# Side chains at the interface of a minibinder and a SpoIIAA-like protein

The target is a SpoIIAA-like protein from Pseudomonadota: MLAVTKIAPNRVDLTLSGKVDAEEMRKGLDDLISLSEGITGGVMLYRIPDFAMPSFAAIGVEMTRLPALFGLLSCYDRCAVLTDASWLQSAAEMKGSLFGGIDIKAFDLDQEKAAEAWLAEAPASAPA

The starting design is a 75-residue minibinder: SLEDLTDAEWRAYVQTLRNVFLFIHYKLPFYRAFYNLNRGEGEEAKAEEAREAIEFVERVLRATQRALRRALAAR

In silico complex, binder last:
């Protein structure tokens, strides 16, 4: 399951749970791209409670969306990754350091309030 | 074919190939880590899915590298 929800004008949340097939990937990515239109200085909360390999067809769908997906790097300043999988936490933070346009920080699934606070520190999402 | 592309079409094609290369380079370590965590741990079905995905994306990577080399040589 790949679910995408716009929580606020500059905030989009994702949930990746279990296996994702081609139709779920197509819808989730198209929703992500559409909901991200016009966002600058945005923040993202990305929940991964249960990782599973996507289908080969879903990987293919993701590849066909690459121009748009790389464009999203300019929309967001911060992405909080919520997962209890320590390997995912480490990998996400290491990859975040390789993409200088977005800060990625990992949290345990039960640390949603800490993740929210960290996202709120971003300049565009800070309350006046 | 490559010789029939306008300069704009060629640039779009090359950028597409670079994006696929970067995507695979980014994703492959995650798939390998997931494979290694599950092999020999009683989670052989998860490990086999990861192994198959790794083989698939490695084939795409090699084809993308070949196509990119040809495209760059054509300009």
């Amino acid at each position: 399951m790949l679910a995408v929800t716009k929580i606020a004008p500059n905030r989009v949340d994702l949930t990746l749970s279990g296996k994702v097939d081609a139709e779920e990937m197509r819808k989730g990515l198209d929703d992500l791209i559409s909901l991200s239109e016009g966002i600058t200085g945005g923040v993202m909360l990305y929940r991964i409670p249960d990782f599973a390999m996507p289908s080969f067809a879903a990987i293919g769908v993701e590849m066909t969306r690459l121009p748009a997906l790389f464009g999203l790097l300019s929309c967001y300043d911060r992405c909080a990754v919520l997962t209890d999988a320590s390997w995912l936490q480490s990998a996400a933070e290491m990859k975040g350091s390789l993409f200088g346009g977005i800060d990625i920080k990992a949290f345990d699934l039960d640390q949603e309030k800490a993740a929210e606070a960290w996202l709120a520190e971003a300049p565009a999402s800070a309350p006046a | 074919s490559l010789e029939d592309l306008t300069d704009a079409e060629w640039r779009a094609y090359v950028q597409t190939l670079r994006n696929v290369f970067l995507f695979i380079h980014y994703k492959l370590p995650f798939y390998r880590a997931f494979y290694n965590l599950n092999r020999g741990e009683g989670e052989e079905a998860k490990a086999e899915e990861a192994r198959e995905a790794i083989e698939f994306v490695e084939r795409v990577l090699r084809a993308t590298q070949r196509a990119l080399r040809r495209a760059l040589a054509a300009r």

The site is largely hydrophobic. The binder's first helix lies against target residues including Leu66, Phe70, Trp87 and Phe99, while its second meets target Met53, Phe56 and Met63. Target Lys19 and Glu62 offer charged partners.

All structures and binding effects here are computed rather than measured, so they may be mistaken. Each step makes one or more replacements in the parent sequence, the best binder so far, and is compared with it.

## Step 1: F23K

Binder Phe23, in the first helix, rests against target Glu62, Met63 and Leu66. Would you expect F23K to destabilise the complex?

Result: Yes, the complex is likely destabilised, and no reliable binding arrangement emerges. Lysine probably brings a charge into surroundings too oily for it.

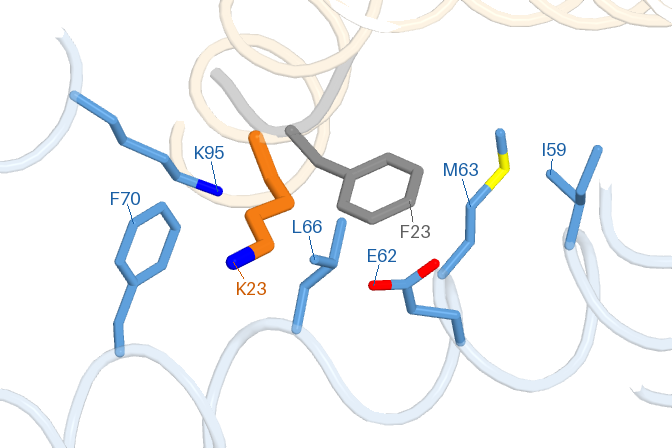
F23K is shown with the old side chain gray, the new one orange, and target residues including Glu62, Met63 and Leu66 blue. Dashes in these pictures mark polar contacts in a single prediction; the text counts only contacts that most of the models share.

## Step 2: V20M, Y31F and F56V

Binder Val20 touches target Leu66, binder Tyr31 meets target Met53 and Ile59, and binder Phe56 grazes target Phe56 and Ile59. How does predicted affinity change with V20M, Y31F and F56V?

Result: Predicted affinity falls. The binder cannot be placed with confidence, leaving no contacts to show which replacement is responsible.

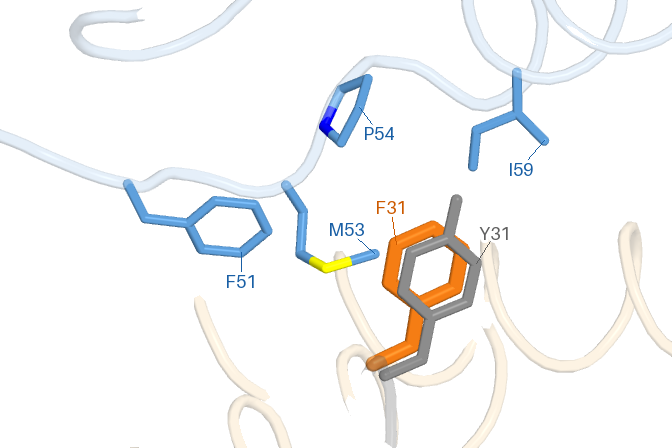
Y31F is shown with target Phe51, Met53, Pro54 and Ile59.

## Step 3: P29R

Binder Pro29 sits within the first helix and only brushes target Lys95. Does P29R favour binding or disfavour it?

Result: It is predicted to favour binding strongly, and P29R is carried forward. Arg29 lies against target Met94. Binder Val20, Leu22 and Phe23 gain target Pro67, Phe99 and Leu69 respectively, while some packing on target Glu62 and Met63 is lost. Proline lacks the backbone NH that a helix needs, so removing it may let the whole helix settle better.

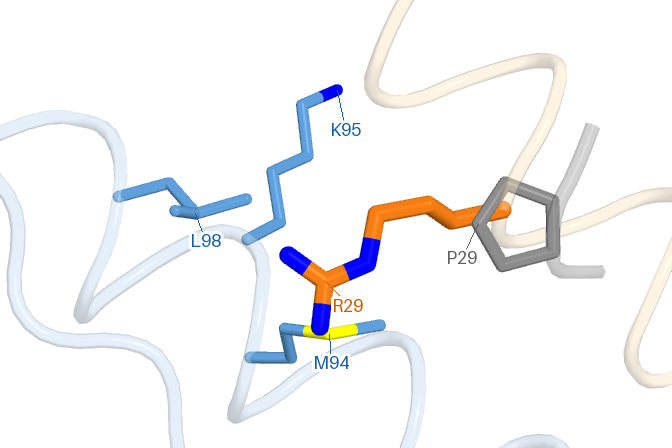
P29R is shown with target Met94, Lys95 and Leu98.

## Step 4: E49F, A50V and A53I

In the second helix, binder Glu49 forms a salt bridge with target Lys19 and touches target Met53, which binder Ala50 and Ala53 scarcely reach. Would E49F, A50V and A53I destabilise the complex?

Result: Yes, the predicted loss is large. All three new side chains contact target Met53, but the salt bridge disappears, and binder Tyr31 and Val60 lose target Ile59 and Met63. The added hydrophobic bulk apparently fails to compensate.

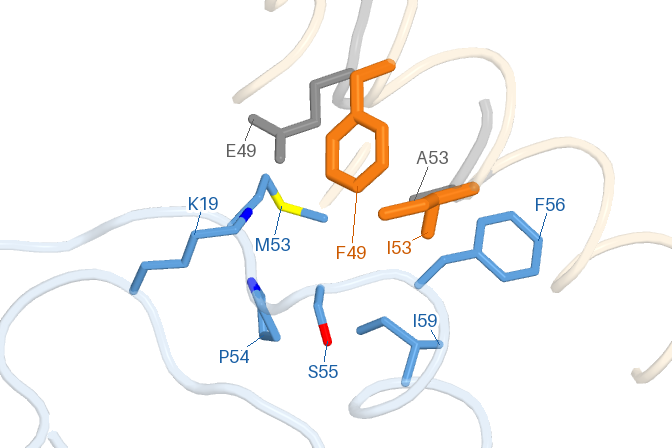
E49F and A53I are shown with target Lys19, Met53, Phe56 and Ile59.

## Step 5: L22N, Y26E and Y31W

Binder Leu22 touches target Phe99, and binder Tyr31 meets target Met53 and Ile59. Binder Tyr26 hydrogen-bonds to the backbone of target Ala91 and lies against target Lys95, Leu98 and Phe99. What do L22N, Y26E and Y31W do to predicted affinity?

Result: Predicted affinity falls sharply, with no dependable bound structure. Stripping hydrophobic cover from target Phe99 is a plausible cause, though the larger tryptophan could also contribute.

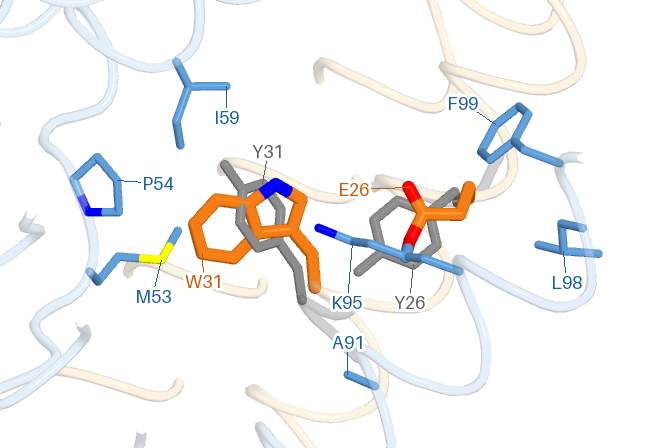
Y26E and Y31W are shown with target Met53, Ile59, Ala91 and Phe99.

## Step 6: T16Y, Y26E and F34L

Binder Thr16 touches target Pro67, binder Tyr26 bonds to target Ala91, and binder Phe34 nestles among target Phe51, Met53 and Trp87. Do T16Y, Y26E and F34L favour binding or disfavour it?

Result: They are predicted to disfavour it heavily, and the binder's placement becomes uncertain. Y26E is shared with the previous step, which makes it a suspect, but it is not tested alone.

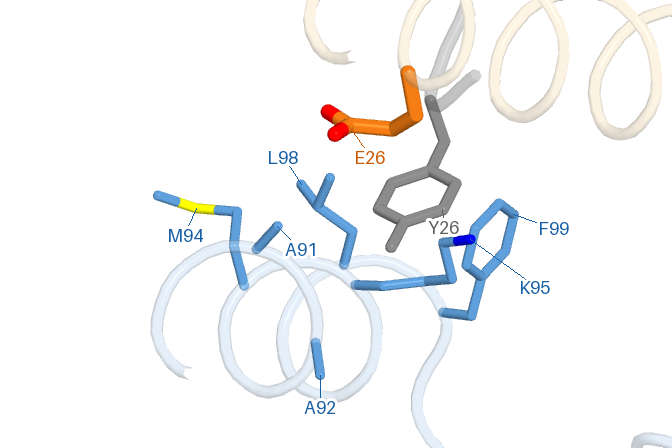
Y26E is shown with target Ala91, Lys95, Leu98 and Phe99.

## Step 7: K27H

Binder Lys27, in the first helix, makes a salt bridge with target Glu62. Would you expect K27H to destabilise the complex?

Result: No, stability likely stays about the same, and the parent sequence keeps lysine. His27 hydrogen-bonds to target Glu62 and leans on both it and target Met63, which may make up for the lost charge pair.

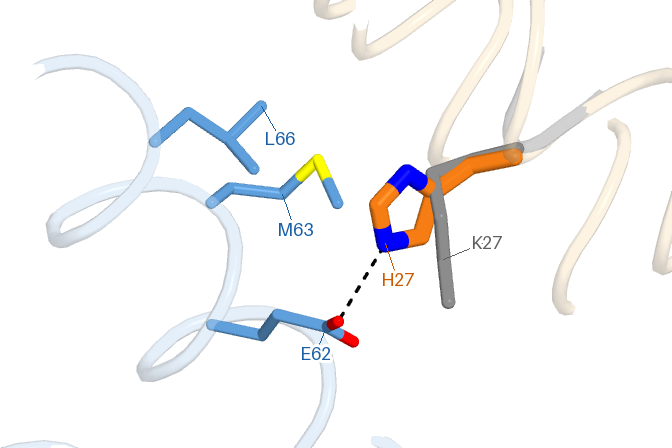
K27H is shown with target Glu62, Met63 and Leu66.

## Step 8: K27A

K27A shortens that same partner of target Glu62 to a methyl group. How does predicted affinity respond?

Result: Predicted affinity drops steeply. Ala27 makes no lasting contact with the target. Taken with the histidine variant, this suggests that the position needs a polar group able to reach target Glu62, though not necessarily a full charge.

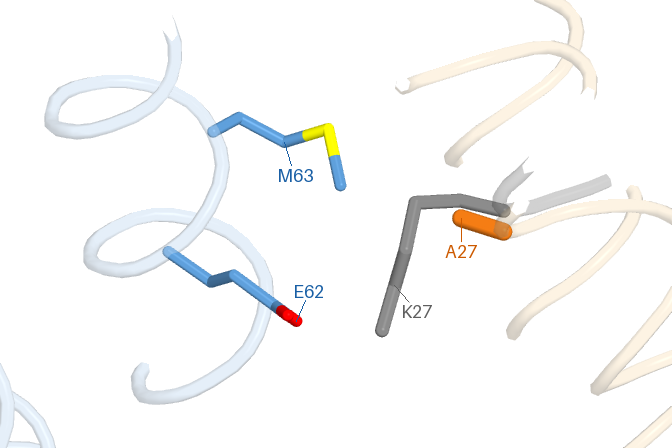
K27A is shown with target Glu62 and Met63.

## Step 9: F23D

Binder Phe23 now lies among target Leu66, Leu69, Phe70, Lys95 and Phe99. Does F23D favour binding or disfavour it?

Result: The prediction is that it disfavours binding. Asp23 forms a salt bridge with target Lys95 and still touches target Phe99, but gives up the other three hydrophobic partners. One charge pair seems a poor exchange for that packing.

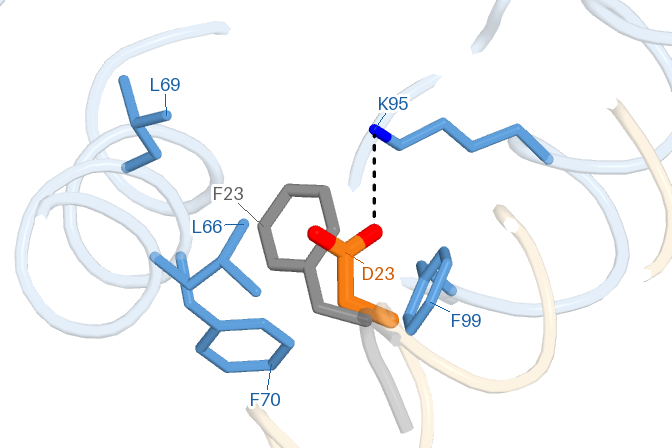
F23D is shown with target Leu66, Leu69, Phe70, Lys95 and Phe99.

## Step 10: E49H

Binder Glu49 pairs with target Lys19 and rests on target Met53. Would E49H alone destabilise the complex?

Result: Yes, the complex is likely much less stable. His49 keeps target Met53 and hydrogen-bonds to the backbone of target Pro54, but the salt bridge is gone. That loss also occurs in step 4, suggesting that the negative charge matters here.

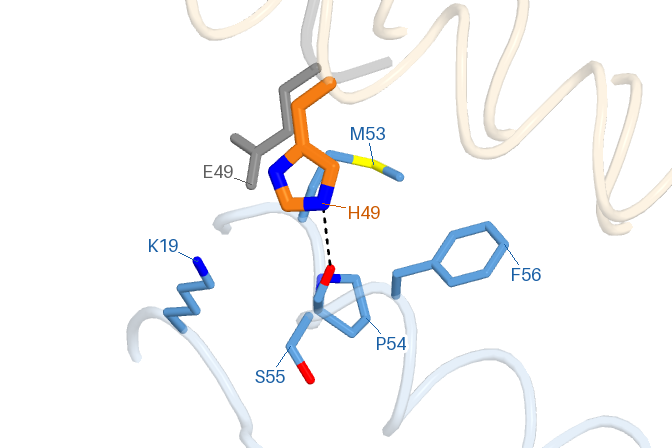
E49H is shown with target Lys19, Met53 and Pro54.

## Step 11: F30I

Binder Phe30, in the first helix, faces target Phe51, Trp87, Leu88 and Ala91. What change in predicted affinity follows F30I?

Result: Predicted affinity rises, and F30I joins the parent sequence. Ile30 keeps all four partners and adds target Ala92. Binder Tyr26 shifts its hydrogen bond to the backbone of target Ala92, leaving target Lys95 and Leu98. The smaller, branched side chain may allow a closer fit.

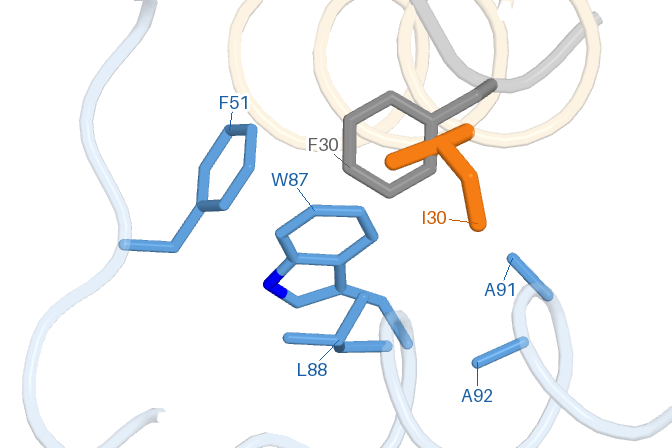
F30I is shown with target Phe51, Trp87, Leu88, Ala91 and Ala92.

## Step 12: V20W

Binder Val20 sits against target Leu66 and Pro67. Does V20W favour binding or disfavour it?

Result: It is expected to disfavour binding. Trp20 reaches only the same two residues, while binder Phe23 loses target Phe70 and Phe99, and binder Val57 loses target Met63. The large ring may prop the surfaces apart.

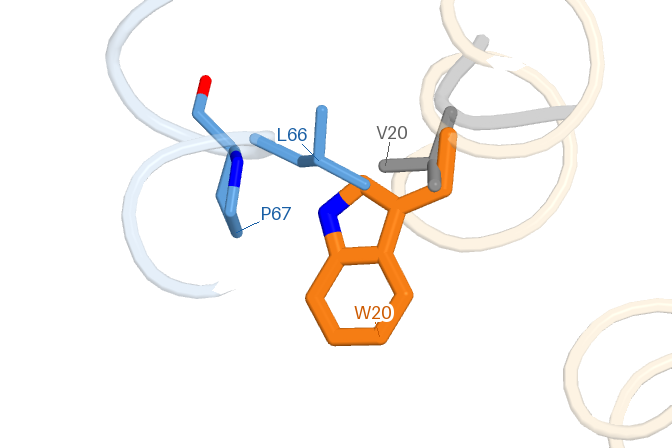
V20W is shown with target Leu66 and Pro67.

## Step 13: T16L, F23K and A50W

Binder Thr16 and Ala50 touch target Pro67 and Met53 respectively, while binder Phe23 occupies the patch of target Leu66, Leu69, Phe70 and Phe99. Would T16L, F23K and A50W destabilise the complex?

Result: Yes, it is predicted to be severely destabilised, without a trustworthy bound arrangement. Lysine on the hydrophobic patch probably contributes, as in step 1, but the other replacements may add to the damage.

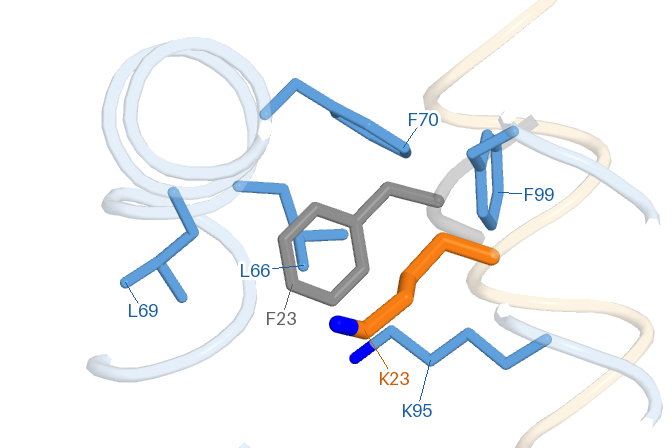
F23K is shown with target Leu66, Leu69, Phe70 and Phe99.

## Step 14: F23L

F23L puts leucine in place of the binder's aromatic ring on that same target patch. What happens to predicted affinity?

Result: Predicted affinity holds steady, and the parent sequence is unchanged. Leu23 retains all four partners. Set beside lysine and aspartate, it suggests that hydrophobic character matters here more than aromaticity.

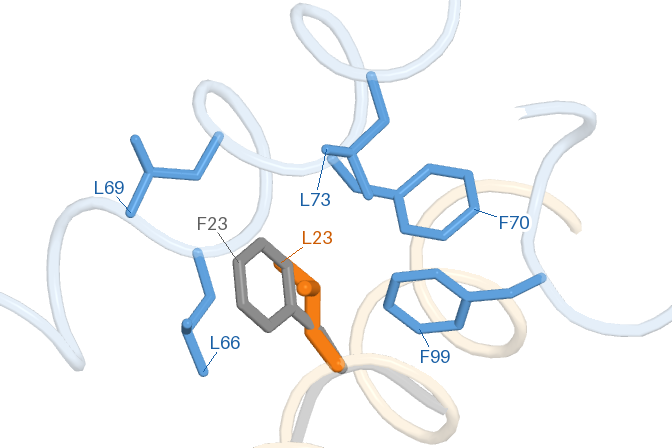
F23L is shown with target Leu66, Leu69, Phe70 and Phe99.

## Step 15: N19Y

Binder Asn19, in the first helix, touches target Phe70. Does N19Y favour binding or disfavour it?

Result: Modelled binding is weaker. Tyr19 adds target Phe99, but binder Leu22 loses target Phe70, binder Phe23 loses target Leu69, and binder Tyr26 loses its bond to target Ala92. Although other contacts form, the ring seems to unsettle its neighbours.

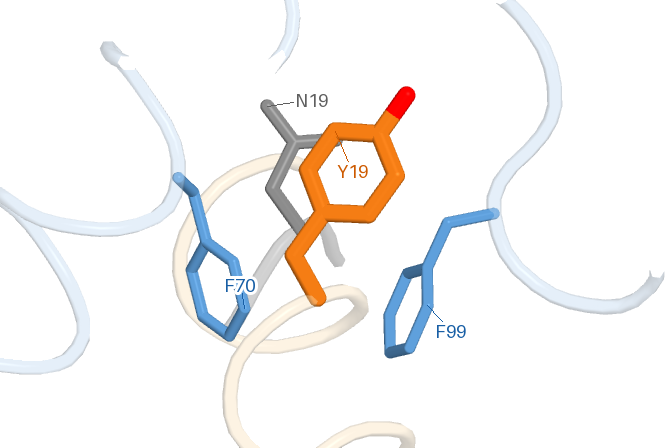
N19Y is shown with target Phe70 and Phe99.

## Step 16: F23L, F34Y and F56Y

Binder Phe23 covers the patch around target Leu69. Binder Phe34 meets target Phe51, Met53 and Trp87, and binder Phe56 meets target Phe56, Ile59 and Gly60. Would F23L, F34Y and F56Y destabilise the complex?

Result: No, stability is likely much the same, and the parent sequence stands. All three positions keep their partners, and binder Tyr56 adds target Met63. Tyrosine preserves the ring, which probably preserves the packing.

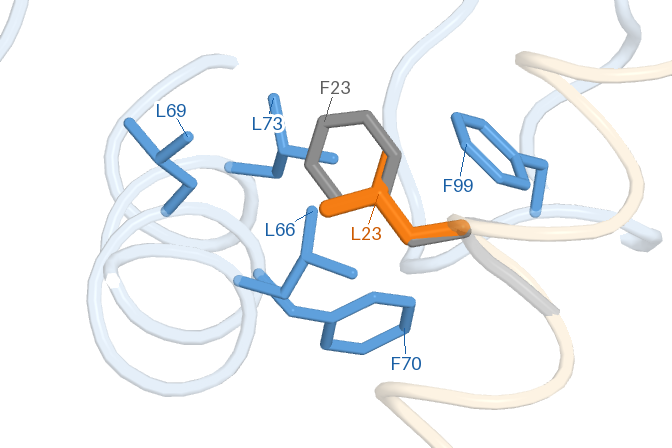
F23L is shown beside target Leu66, Leu69, Phe70 and Phe99.

## Step 17: Y13R, F23L and F34Y

Binder Tyr13 has no persistent target contact, while binder Phe23 and Phe34 occupy the patches just described. How do Y13R, F23L and F34Y affect predicted affinity?

Result: Predicted affinity hardly moves, so the set is not kept. Arg13 stays clear of the target, Tyr34 keeps its partners, and Leu23 loses only target Phe99. The interface appears largely undisturbed.

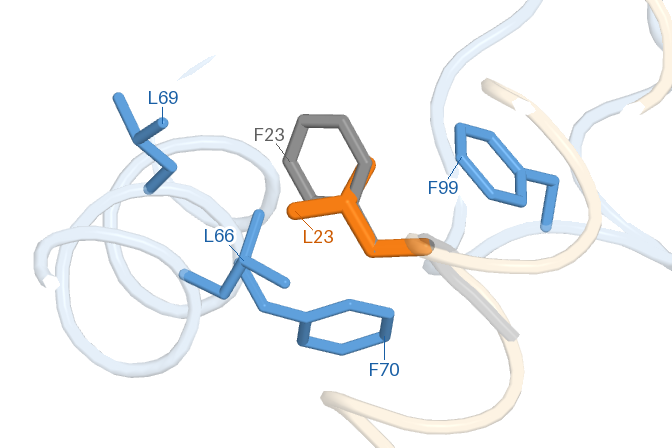
F23L is shown among target Leu66, Leu69, Phe70 and Phe99.

## Step 18: V60R

Binder Val60, in the second helix, rests on target Met63. Does V60R favour binding or disfavour it?

Result: It is predicted to disfavour binding strongly. Arg60 finds no stable partner, and the first helix's contacts rearrange, costing binder Tyr26 its bond to target Ala92. A long, charged side chain seems ill suited to covering this methionine.

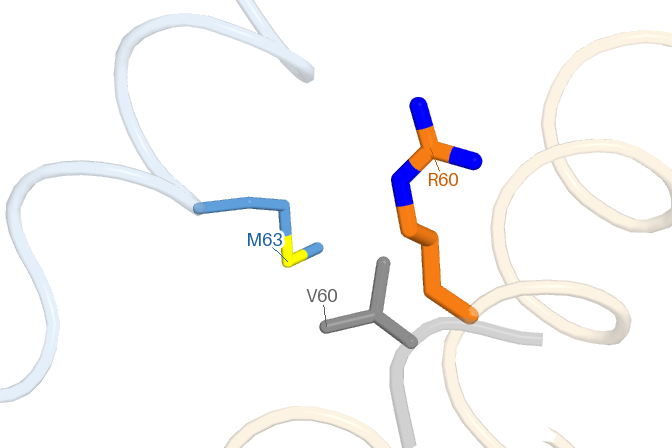
V60R is shown with target Met63.

## Step 19: F21R, F23L and L37H

Binder Phe21 makes no regular target contact, binder Phe23 sits on the patch around target Leu69, and binder Leu37 touches target Trp87. Would you expect F21R, F23L and L37H to destabilise the complex?

Result: No, the complex is likely stabilised, and all three are carried forward. Arg21 remains off the interface, Leu23 and His37 keep their predecessors' partners, and binder Ile30 loses target Trp87. These contacts do not explain the gain. F23L alone is neutral, and neither other replacement is isolated.

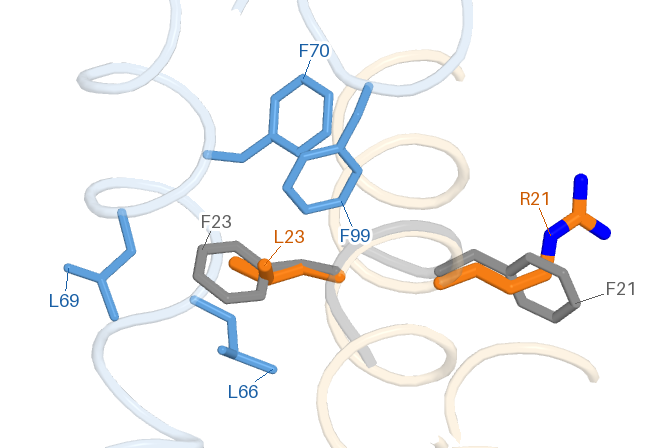
F23L and F21R are shown with target Leu66, Leu69, Phe70 and Phe99.

## The best design and what the target wants

The best design carries F21R, F23L, P29R, F30I and L37H. Its interface is confidently modelled, and it is predicted to bind far better than the start.

Its sequence is: SLEDLTDAEWRAYVQTLRNVRLLIHYKLRIYRAFYNHNRGEGEEAKAEEAREAIEFVERVLRATQRALRRALAAR

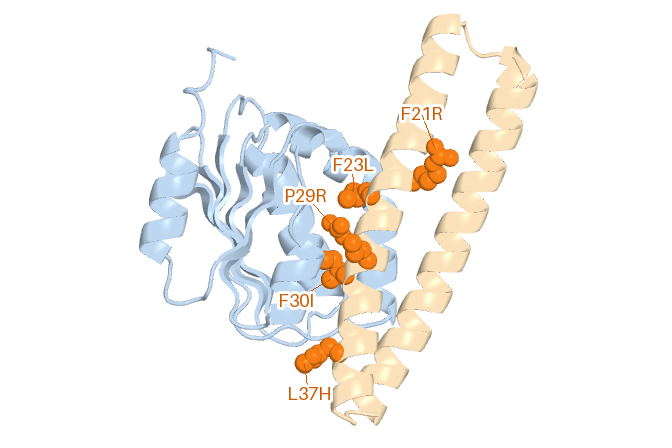
The whole final complex is shown with the target pale blue, the binder pale orange, and side chains that differ from the start as orange spheres.

The predictions favour a binder whose first helix presents hydrophobic side chains of fitting size: valine at 20, leucine or phenylalanine at 23, isoleucine at 30, and phenylalanine or tyrosine at 34. On the second helix, they support an aromatic ring at 56 and valine at 60, the latter against target Met63.

Around this packing, they favour binder Glu49 opposite target Lys19, and lysine or histidine at 27 opposite target Glu62. Arginine is much preferred to proline at 29. In the final model it hydrogen-bonds to the target backbone at Ala91 and Glu93, while binder Tyr26 does so at target Ala92.

The predictions argue against charge at binder positions 23 and 60, large rings at 19 and 20, and leaving target Lys19 or Glu62 without a partner. An added contact is no guarantee of improvement, especially when neighbouring residues lose theirs.